# Reading a minibinder's interface with a DUF1905 protein

Our starting design is a 65-residue minibinder with three helices. Helix 2 lays phenylalanines against a hydrophobic patch on the target's helices, with acidic residues facing the lysines and arginine nearby. Helix 3 reaches from the target's helices across to its strands, while helix 1 touches the strands and neighboring loops.

The target is a DUF1905 domain-containing protein from Flavobacteriales: MLFQAEILSFGENNLGYGPYFVIPTDLVEAHLKTTTTKRVKCTLNNSLTIDRAISLKDTMYYILINQPILKTLGVSFGDTIEVQLIADASKYGVEITDEMTEVLYQDPEGSTLFHKLTPGKQRTLILLINKIKSTQLRIEKSFVILEHLKKQNGKLDFEQLNEDFKKARSTTKF

The binder starts as: QTFEEYLKNFLKKFEGQSIIDLAEMLFKFLYSFASDLEEDEGEEVNVQDILELIILVTMDNLKEF

The two are predicted to dock like this:
């Protein structure tokens, strides 16, 4: 679907979050007749593509963006942008690193537990690994995640995962 | 207004009161993750990237609780 949208704000802040745009309700309803997913690839001003979910608050369909996106586009609050949305039928709805993909292949038990998580929890863990630049750290933390799931009987516990990451850091400093 | 208070108010506008506890827990986790990553990789971690990740993760996980 293709439309024009104004960049809106939920309020002032210095951290660059809060920009969003509204999607016309009739366009979302037409989109959902042809697909079951609310995940989209969102192309802004025919120049930047991002991965998002269509969110609903009361009767308003919207997509969250951020200040780095506004800066890249050269636009501000109150400006109008062109938006193209295409259903995102990809496996995770986000890009996965080769390192995490390989760890999932090498550990079938951990991979089974990972894929039994809800799609949102899967995306969360993938996004954490994506923030790491070091290939070695991506691999190590991917294994820590899978071992965490084995120890937690397939449940993701963020407090314990943080402790598992800290323990792994201590044992690798040699 | 602290970053934690801002996050709570922001998420409250979108998903209501029920996501505040999730957001607080994810904030603590992601801040600790970013601090460790900054130490291990020797580069500063962009606070706006952490905030974006917190918001996206909270929204994704709320719908699947």
């Amino acid at each position: 679907m293709l439309f024009q949208a104004e960049i809106l704000s939920f309020g002032e802040n210095n951290l660059g979050y809060g920009p969003y745009f509204v999607i016309p309700t009739d366009l979302v309803e037409a989109h959902l007749k042809t697909t079951t997913t609310k995940r989209v690839k969102c192309t802004l001003n025919n120049s930047l593509t991002i991965d998002r979910a269509i969110s609903l608050k009361d009767t308003m369909y919207y997509i969250l963006i951020n200040q780095p996106i506004l800066k890249t586009l050269g636009v501000s609050f109150g400006d109008t942008i062109e938006v193209q949305l295409i259903a995102d039928a990809s496996k995770y709805g986000v890009e996965i690193t080769d390192e995490m993909t390989e760890v999932l292949y090498q550990d079938p038990e951990g991979s089974t537990l990972f894929h039994k998580l809800t799609p949102g929890k899967q995306r969360t863990l993938i996004l954490l690994i994506n923030k790491i630049k070091s290939t070695q750290l991506r691999i190590e933390k991917s294994f820590v995640i899978l071992e965490h799931l084995k120890k937690q009987n397939g449940k993701l516990d963020f407090e314990q995962l943080n402790e598992d990451f800290k323990k792994a850091r201590s044992t690798t400093k040699f | 207004q602290t970053f934690e208070e801002y996050l709570k108010n922001f998420l409250k506008k979108f998903e209501g009161q029920s996501i505040i506890d999730l957001a607080e827990m994810l904030f603590k986790f992601l801040y600790s993750f970013a601090s460790d990553l900054e130490e291990d990789e020797g580069e500063e971690v962009n606070v706006q990237d952490i905030l974006e990740l917190i918001i996206l993760v909270t929204m994704d996980n709320l719908k699947e609780f």

All the structures and outcomes here are computed, and none comes from an experiment. At each step we compare a variant with the baseline, the best design so far.

## 1. S32G+F33D+D60Q+N61S

Binder S32 hydrogen-bonds to target N162 and K166, and F33 nestles among target L128, I132, K141 and F165. Binder D60 pairs with target R39 and R123, and N61 hydrogen-bonds to target T124. Would S32G+F33D+D60Q+N61S make a stronger or a weaker candidate?

Much weaker, by prediction, with no reliable bound structure. Putting a charge into a hydrophobic patch is one plausible cause, but we cannot separate the four changes.

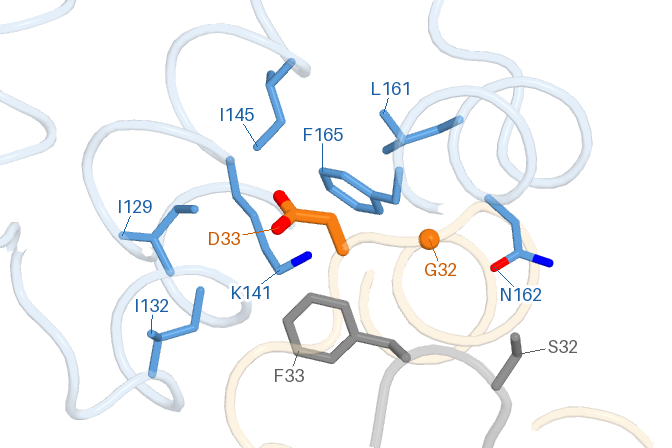
F33D and S32G laid onto the baseline pose near target I132, N162 and F165, with old side chains gray, new ones orange and target residues blue. Throughout, dashed lines are the polar contacts of just the one model drawn; the text counts only contacts that most of the models share.

## 2. E52M

On helix 3, binder E52 forms a salt bridge with target R52 and a hydrogen bond with target N66. Does E52M improve recognition of the target?

No, predicted recognition worsens sharply, and the binder's placement becomes uncertain. Methionine has similar reach but no charge, so the carboxylate's polar contacts probably matter here.

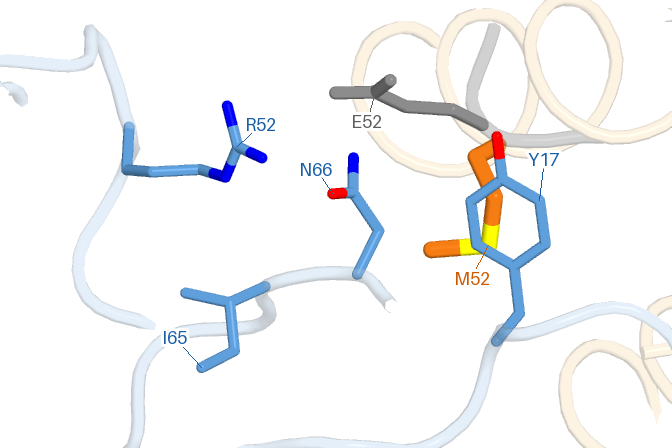
E52M laid onto the baseline pose beside target R52 and N66.

## 3. F29N+E43W

Binder F29, on helix 2, sits among target L128, F158, L161, N162 and F165. In the following loop, E43 pairs with target K133. Could F29N+E43W weaken the interaction?

Yes, it is expected to weaken it greatly, and no dependable pose emerges. A small, polar asparagine seems a poor filling for that pocket, though losing the loop's charge may contribute.

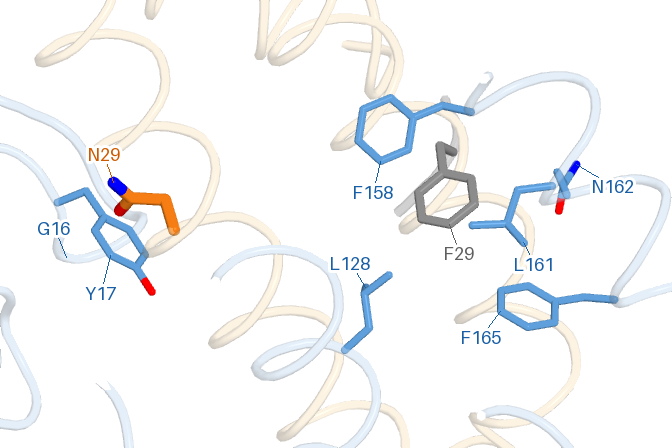
F29N laid onto the baseline pose among target L128, F158 and F165.

## 4. F14R+E39R

On binder helix 1, F14 rests against the target's F10, Y62 and L64. On helix 2, E39 pairs with target R169. Is F14R+E39R a stronger or a weaker candidate?

Weaker, the prediction says, and it offers no trustworthy pose. One arginine brings charge to a hydrophobic surface and the other may repel target R169, so either could be responsible.

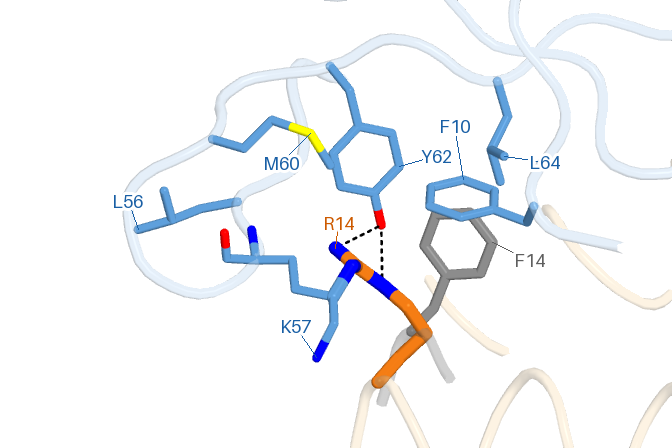
F14R near the target's F10, Y62 and L64.

## 5. D40Y+E43Y

Around the end of binder helix 2, D40 forms a salt bridge with target R169, as E43 does with target K133. Does D40Y+E43Y confer better recognition?

No, modelled recognition worsens, leaving the new contacts uncertain. Tyrosine cannot replace a negative charge, which suggests that this basic edge of the target prefers acidic partners.

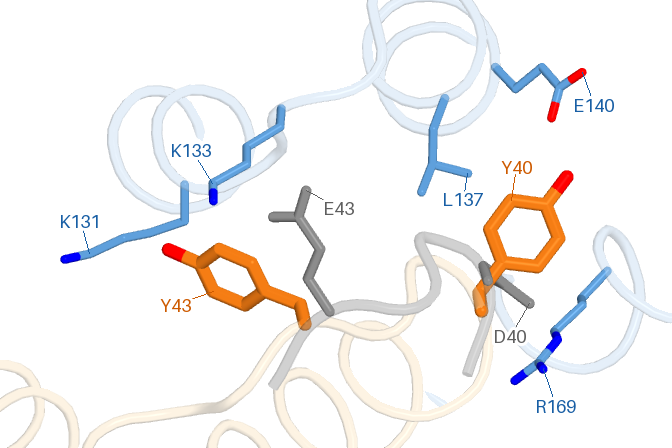
D40Y+E43Y near target K133, L137 and R169.

## 6. F33A+L51K

Binder F33 fills the space by target L128, I132, K141 and F165, whereas L51 on helix 3 has no lasting contact. Could F33A+L51K weaken the interaction?

Yes, weaker binding is predicted. The alanine only grazes target L128 and N162, and the lysine reaches target Y17. Some contacts appear elsewhere, but binder S32 and D36 let go of target K166. Lost bulk may unsettle helix 2, although the lysine could also be responsible.

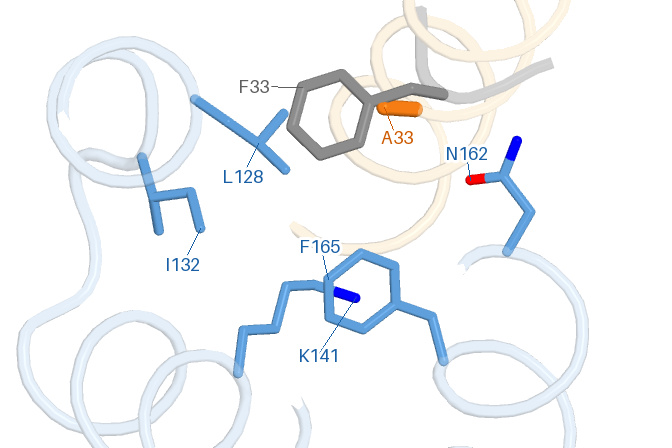
F33A facing target L128, I132 and F165.

## 7. F29I+M59I

Binder F29 occupies the pocket around target F158 and F165, while M59 on helix 3 just brushes target S55, Y62 and L64. Would F29I+M59I bind more strongly or more weakly?

Far more weakly, by prediction, with no settled placement. Both replacements are hydrophobic, so shape may be the issue: branched isoleucine lacks a flat ring and suits helices less well than methionine.

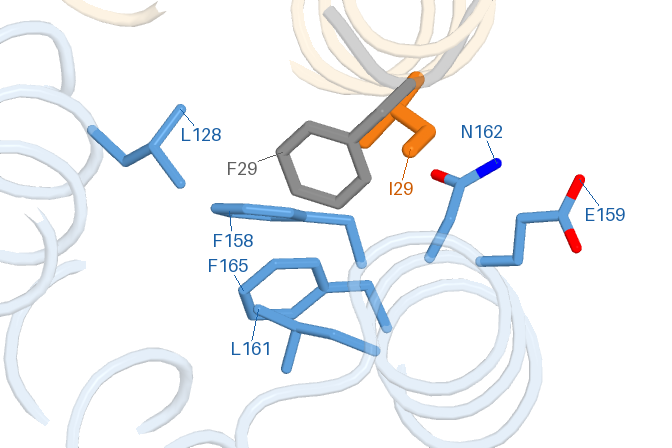
F29I among target L128, F158, L161 and F165.

## 8. L53F

Binder L53, on helix 3, leans on target L127. Does L53F improve recognition?

Yes, predicted recognition improves, and L53F enters the baseline. The ring keeps target L127 and also reaches T124 and K131, probably covering a surface that leucine leaves partly open. Farther along, binder M59 settles against target L64, while binder D60 gains target R52 and the A53 backbone but loses its salt bridge to target R123.

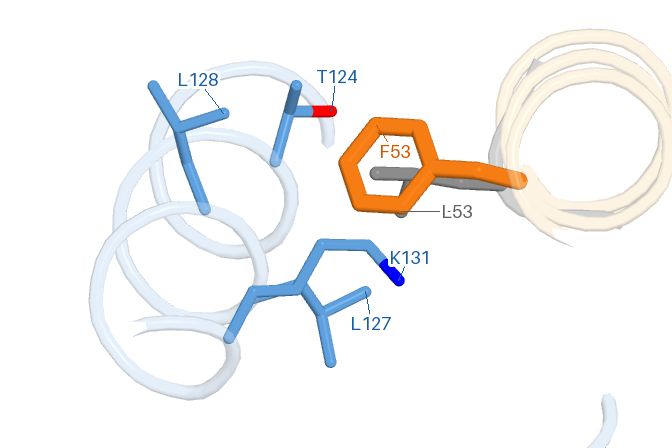
L53F against target T124, L127, L128 and K131.

## 9. F29Y

Consider binder F29 again, surrounded by target L128, F158, L161, N162 and F165. Could F29Y, which adds only a hydroxyl, weaken the interaction?

Yes, the computed loss is large, and no credible pose remains. This time the position is isolated. The pocket probably has neither room nor a suitable partner for the hydroxyl, and a close fit to phenylalanine would also agree with the asparagine and isoleucine variants.

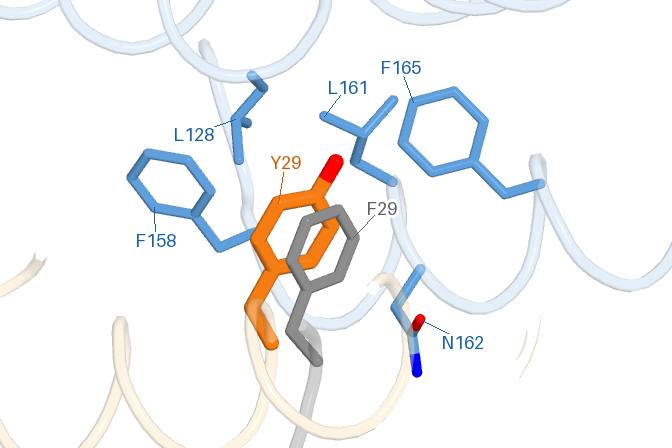
F29Y among target L128, F158, L161, N162 and F165.

## 10. D60E+E64D

Binder D60 now pairs with target R39, touches target R52 and hydrogen-bonds to the target's A53 backbone. In the binder's tail, E64 only skims target T118 and K121. Is D60E+E64D a stronger or a weaker candidate?

Stronger, the prediction says, and both changes are carried forward. E60 keeps those contacts and adds packing against target A53, while D64 finds no regular partner. Binder F3 and Y6 gain target L15, though binder F65 leaves target T124 and F158. Glutamate's extra reach may suit the strands, but neither change is tested alone.

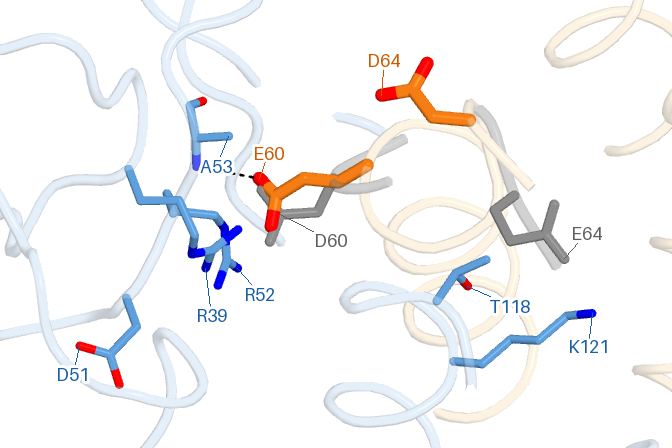
D60E+E64D with target R39, R52, A53, T118 and K121.

## 11. F14Y+L37F+D40H+E41N

Binder F14 touches the target's F10, K57 and Y62. On helix 2, L37 meets target I132, D40 pairs with target R169, and E41 hydrogen-bonds to the target backbone at K133 and S134. Does F14Y+L37F+D40H+E41N improve recognition?

No, it is predicted to worsen greatly, and the binder cannot be placed with confidence. Removing acids beside a basic surface may hurt, as may the larger side chains.

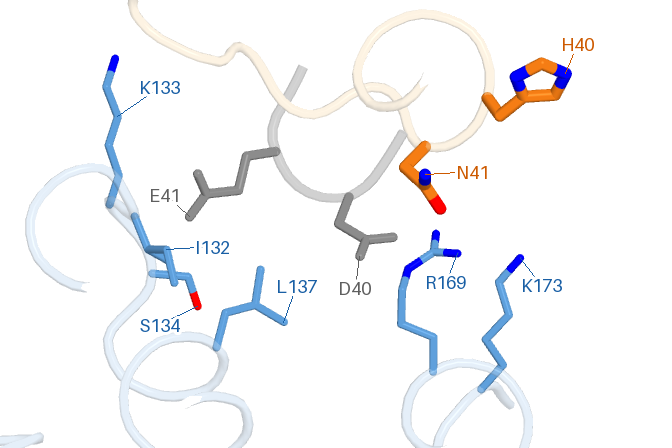
E41N and D40H laid onto the baseline pose near target K133, S134 and R169.

## 12. L22E+E38M+D40E+I55R

Binder L22 and E38, on helix 2, have no persistent target contacts. D40 pairs with target R169, and I55 on helix 3 lies against target Y17 and L64. Could L22E+E38M+D40E+I55R weaken the interaction?

Unlikely; it is predicted to strengthen it, and all four changes join the baseline. In a shifted pose, E40 pairs with both target K141 and R169. R55 lies along target Y17 and G18 and hydrogen-bonds to the target's I65 backbone. E22 and M38 remain unengaged. Longer reach at positions 40 and 55 is an attractive explanation, but the credit belongs to the set.

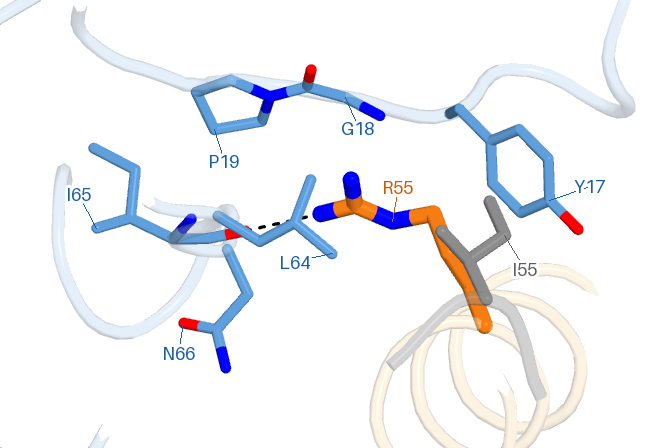
I55R beside target Y17, G18, L64 and I65.

## 13. F29W+D36Y+F53E+F65Q

Binder F29 fills its pocket, D36 pairs with target K166, and F53 covers target L127, L128 and K131. The binder's terminal F65 now rests on target G120, K121, T124 and F158. Would F29W+D36Y+F53E+F65Q be a stronger or a weaker candidate?

Far weaker, as computed, with no convincing bound arrangement. Tryptophan may overfill the pocket and glutamate is a poor partner for leucines, although any of the changes could contribute.

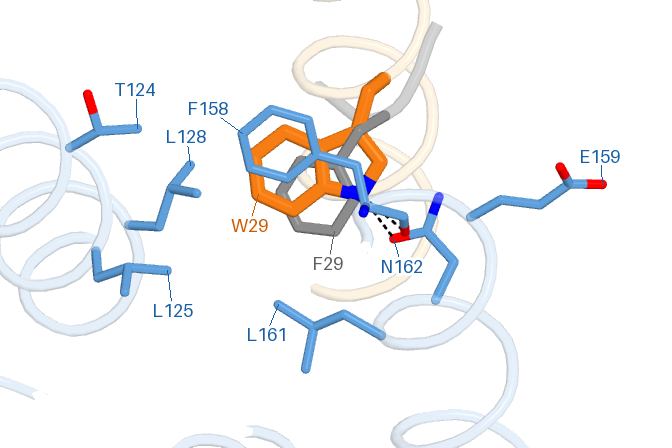
F29W among target L128, F158, L161 and N162.

## 14. E41L

Binder E41 hydrogen-bonds to the target backbone at K133 and S134 and touches target L137. Does E41L confer improved recognition?

No; predicted recognition is essentially unaffected, and the baseline stays. Leucine retains target L137 without the hydrogen bonds. Binder E40 loses its salt bridge to target R169, while binder D49 gains one to target K131, so the gains and losses may cancel.

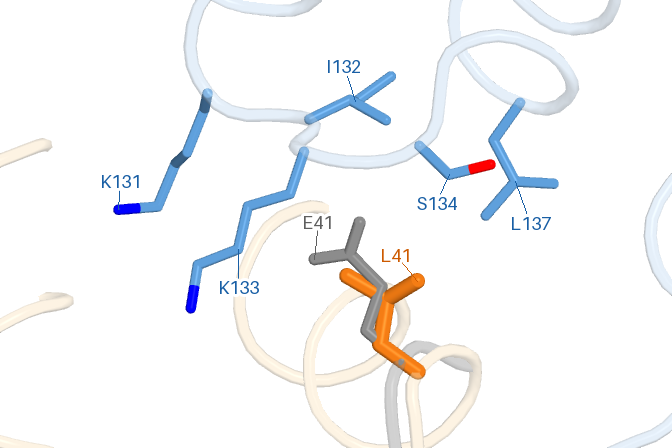
E41L beside target K133, S134 and L137.

## 15. M59D+F65V

Binder M59 touches target L64. F65 spreads over target G120, K121, T124 and F158, and its backbone hydrogen-bonds to target T118. Could M59D+F65V weaken the interaction?

Unlikely; it is expected to stay similar, and we keep the baseline. D59 still touches target L64, but V65 disengages and binder D64 loses its backbone hydrogen bonds. The tail apparently contributes less than its contacts suggest.

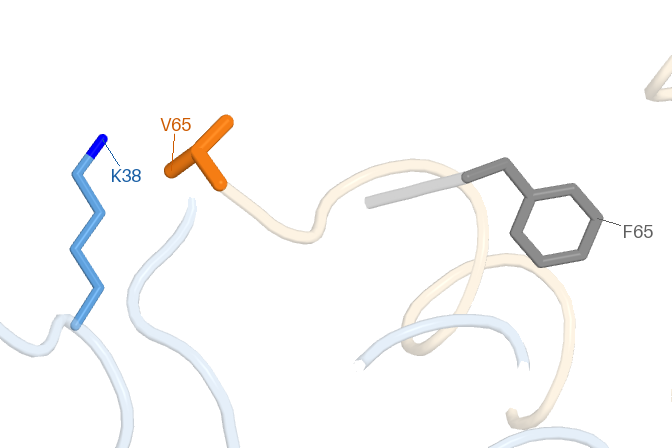
F65V with the old binder laid onto the new pose, showing target K38.

## 16. E39W

Binder E39, on helix 2, now makes only glancing contact with target R169. Would E39W make a stronger or a weaker candidate?

Much weaker, by prediction. Tryptophan finds no stable partner and the binder shifts, separating its S32 and D36 from target K166 and its F33 from target K141. The old contact hardly explains so large a loss, though an acid here may help through longer-range attraction.

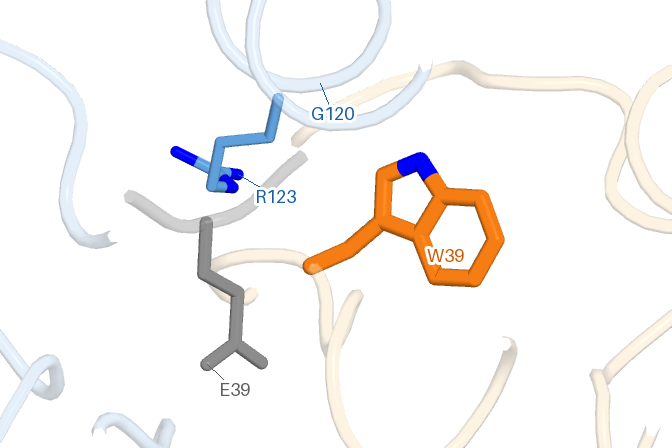
E39W with the old binder laid onto the new pose, showing target G120 and R123.

## 17. N9S+L37R

Binder N9, on helix 1, touches target L15, and L37 lies against target K131 and I132. Does N9S+L37R improve recognition?

No; modelled recognition stays about level, so neither change is kept. Serine loses the contact, while arginine still touches target I132 despite approaching the like charge of target K133. Its long hydrocarbon stem may stand in for leucine.

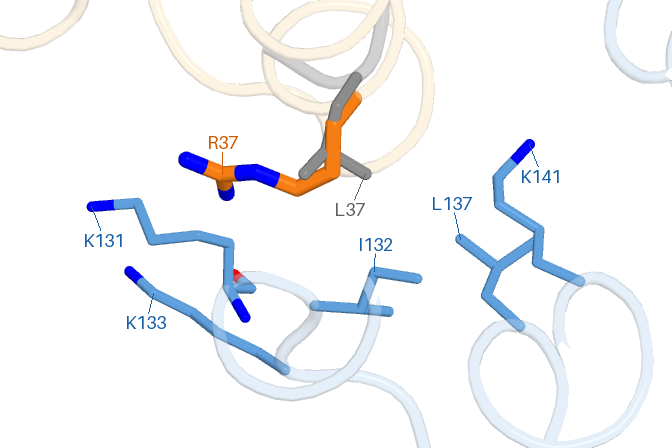
L37R near target K131, I132 and K133.

## 18. F33A+L37R

Binder F33 contacts target L128, I132, K141 and F165, and one turn away L37 meets target K131 and I132. Could F33A+L37R weaken the interaction?

Unlikely; predicted binding is similar, and the baseline stands. Alanine keeps only target L128, arginine again touches target I132, and binder D36 takes over from E40 in pairing with target R169. Compare step 6: either L51K causes the loss there, or this altered setting better absorbs the missing ring.

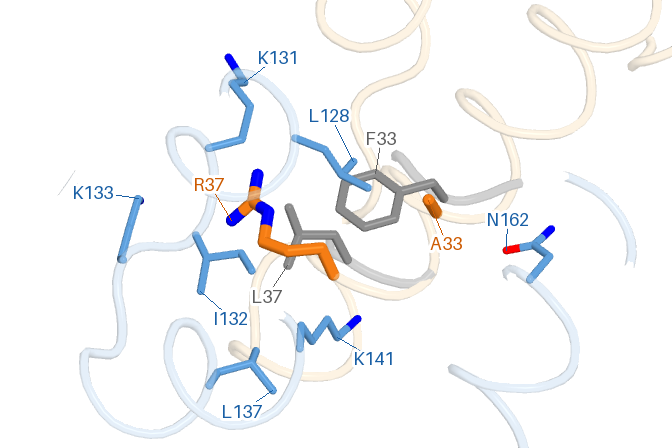
F33A+L37R near target L128, I132, K133 and K141.

## 19. F10P+M59L+N61E+D64N

The binder's F10 lightly brushes target L15 and Y17, and M59 touches target L64. Binder N61 hydrogen-bonds to target R123 and T124, while D64 pairs with target R123 and holds target T118 and G120 through its backbone. Is F10P+M59L+N61E+D64N a stronger or a weaker candidate?

Weaker, the prediction says. The binder moves, and of the new residues only E61 engages steadily, with target T124. Binder E60 loses its salt bridge to target R39. Proline may distort helix 1, but we cannot separate that from the lost polar contacts.

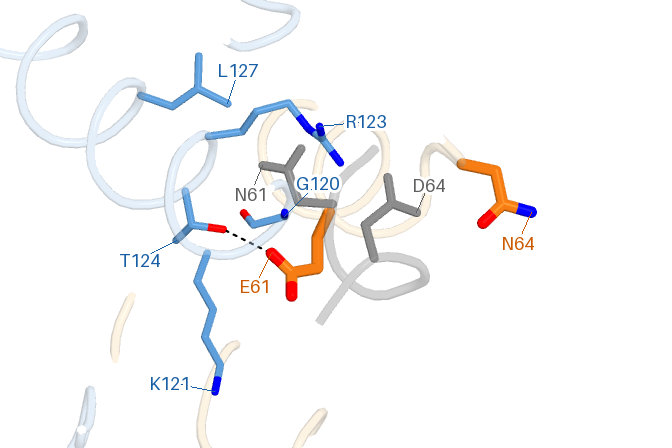
N61E and D64N near target G120, R123 and T124.

## The resulting design and what this target wants

The best design is the baseline from step 12, which carries L22E+E38M+D40E+L53F+I55R+D60E+E64D. It is predicted to bind far better than the start, with a confidently modelled interface.

Its sequence is: QTFEEYLKNFLKKFEGQSIIDEAEMLFKFLYSFASDLMEEEGEEVNVQDILEFIRLVTMENLKDF

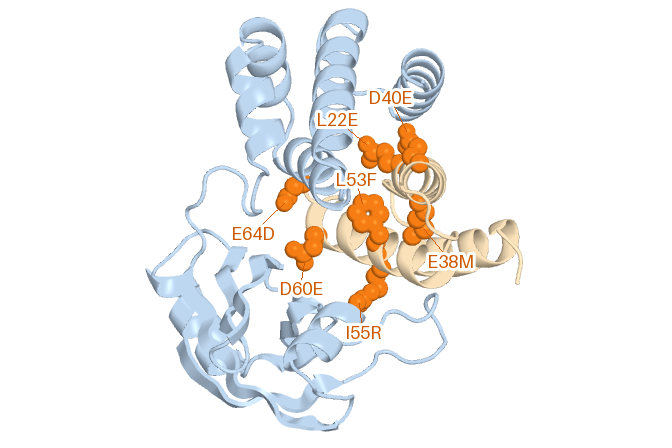
The whole final complex, with the target pale blue, the binder pale orange and side chains that differ from the start as orange spheres.

The predictions favor a well-fitted aromatic center. Keep phenylalanine at binder position 29, in the pocket of target L128, F158, L161 and F165, where even tyrosine is costly. At position 53, phenylalanine does better than leucine against target L127 and K131.

Around that center, they favor acids facing the target's basic residues. Keep binder E52, and avoid tryptophan in place of E39. The best design also directs E40 toward target K141 and R169, E60 toward target R39, and R55 toward target Y17 and the I65 backbone, although these are supported only in combination with other changes.

Binder positions 9, 37, 41, 59 and 65 appear more forgiving, as does 33 in at least one setting. The predictions argue against reshaping F29 or trading several interface acids for neutral side chains and, less certainly, against placing charges on hydrophobic patches or proline within a helix.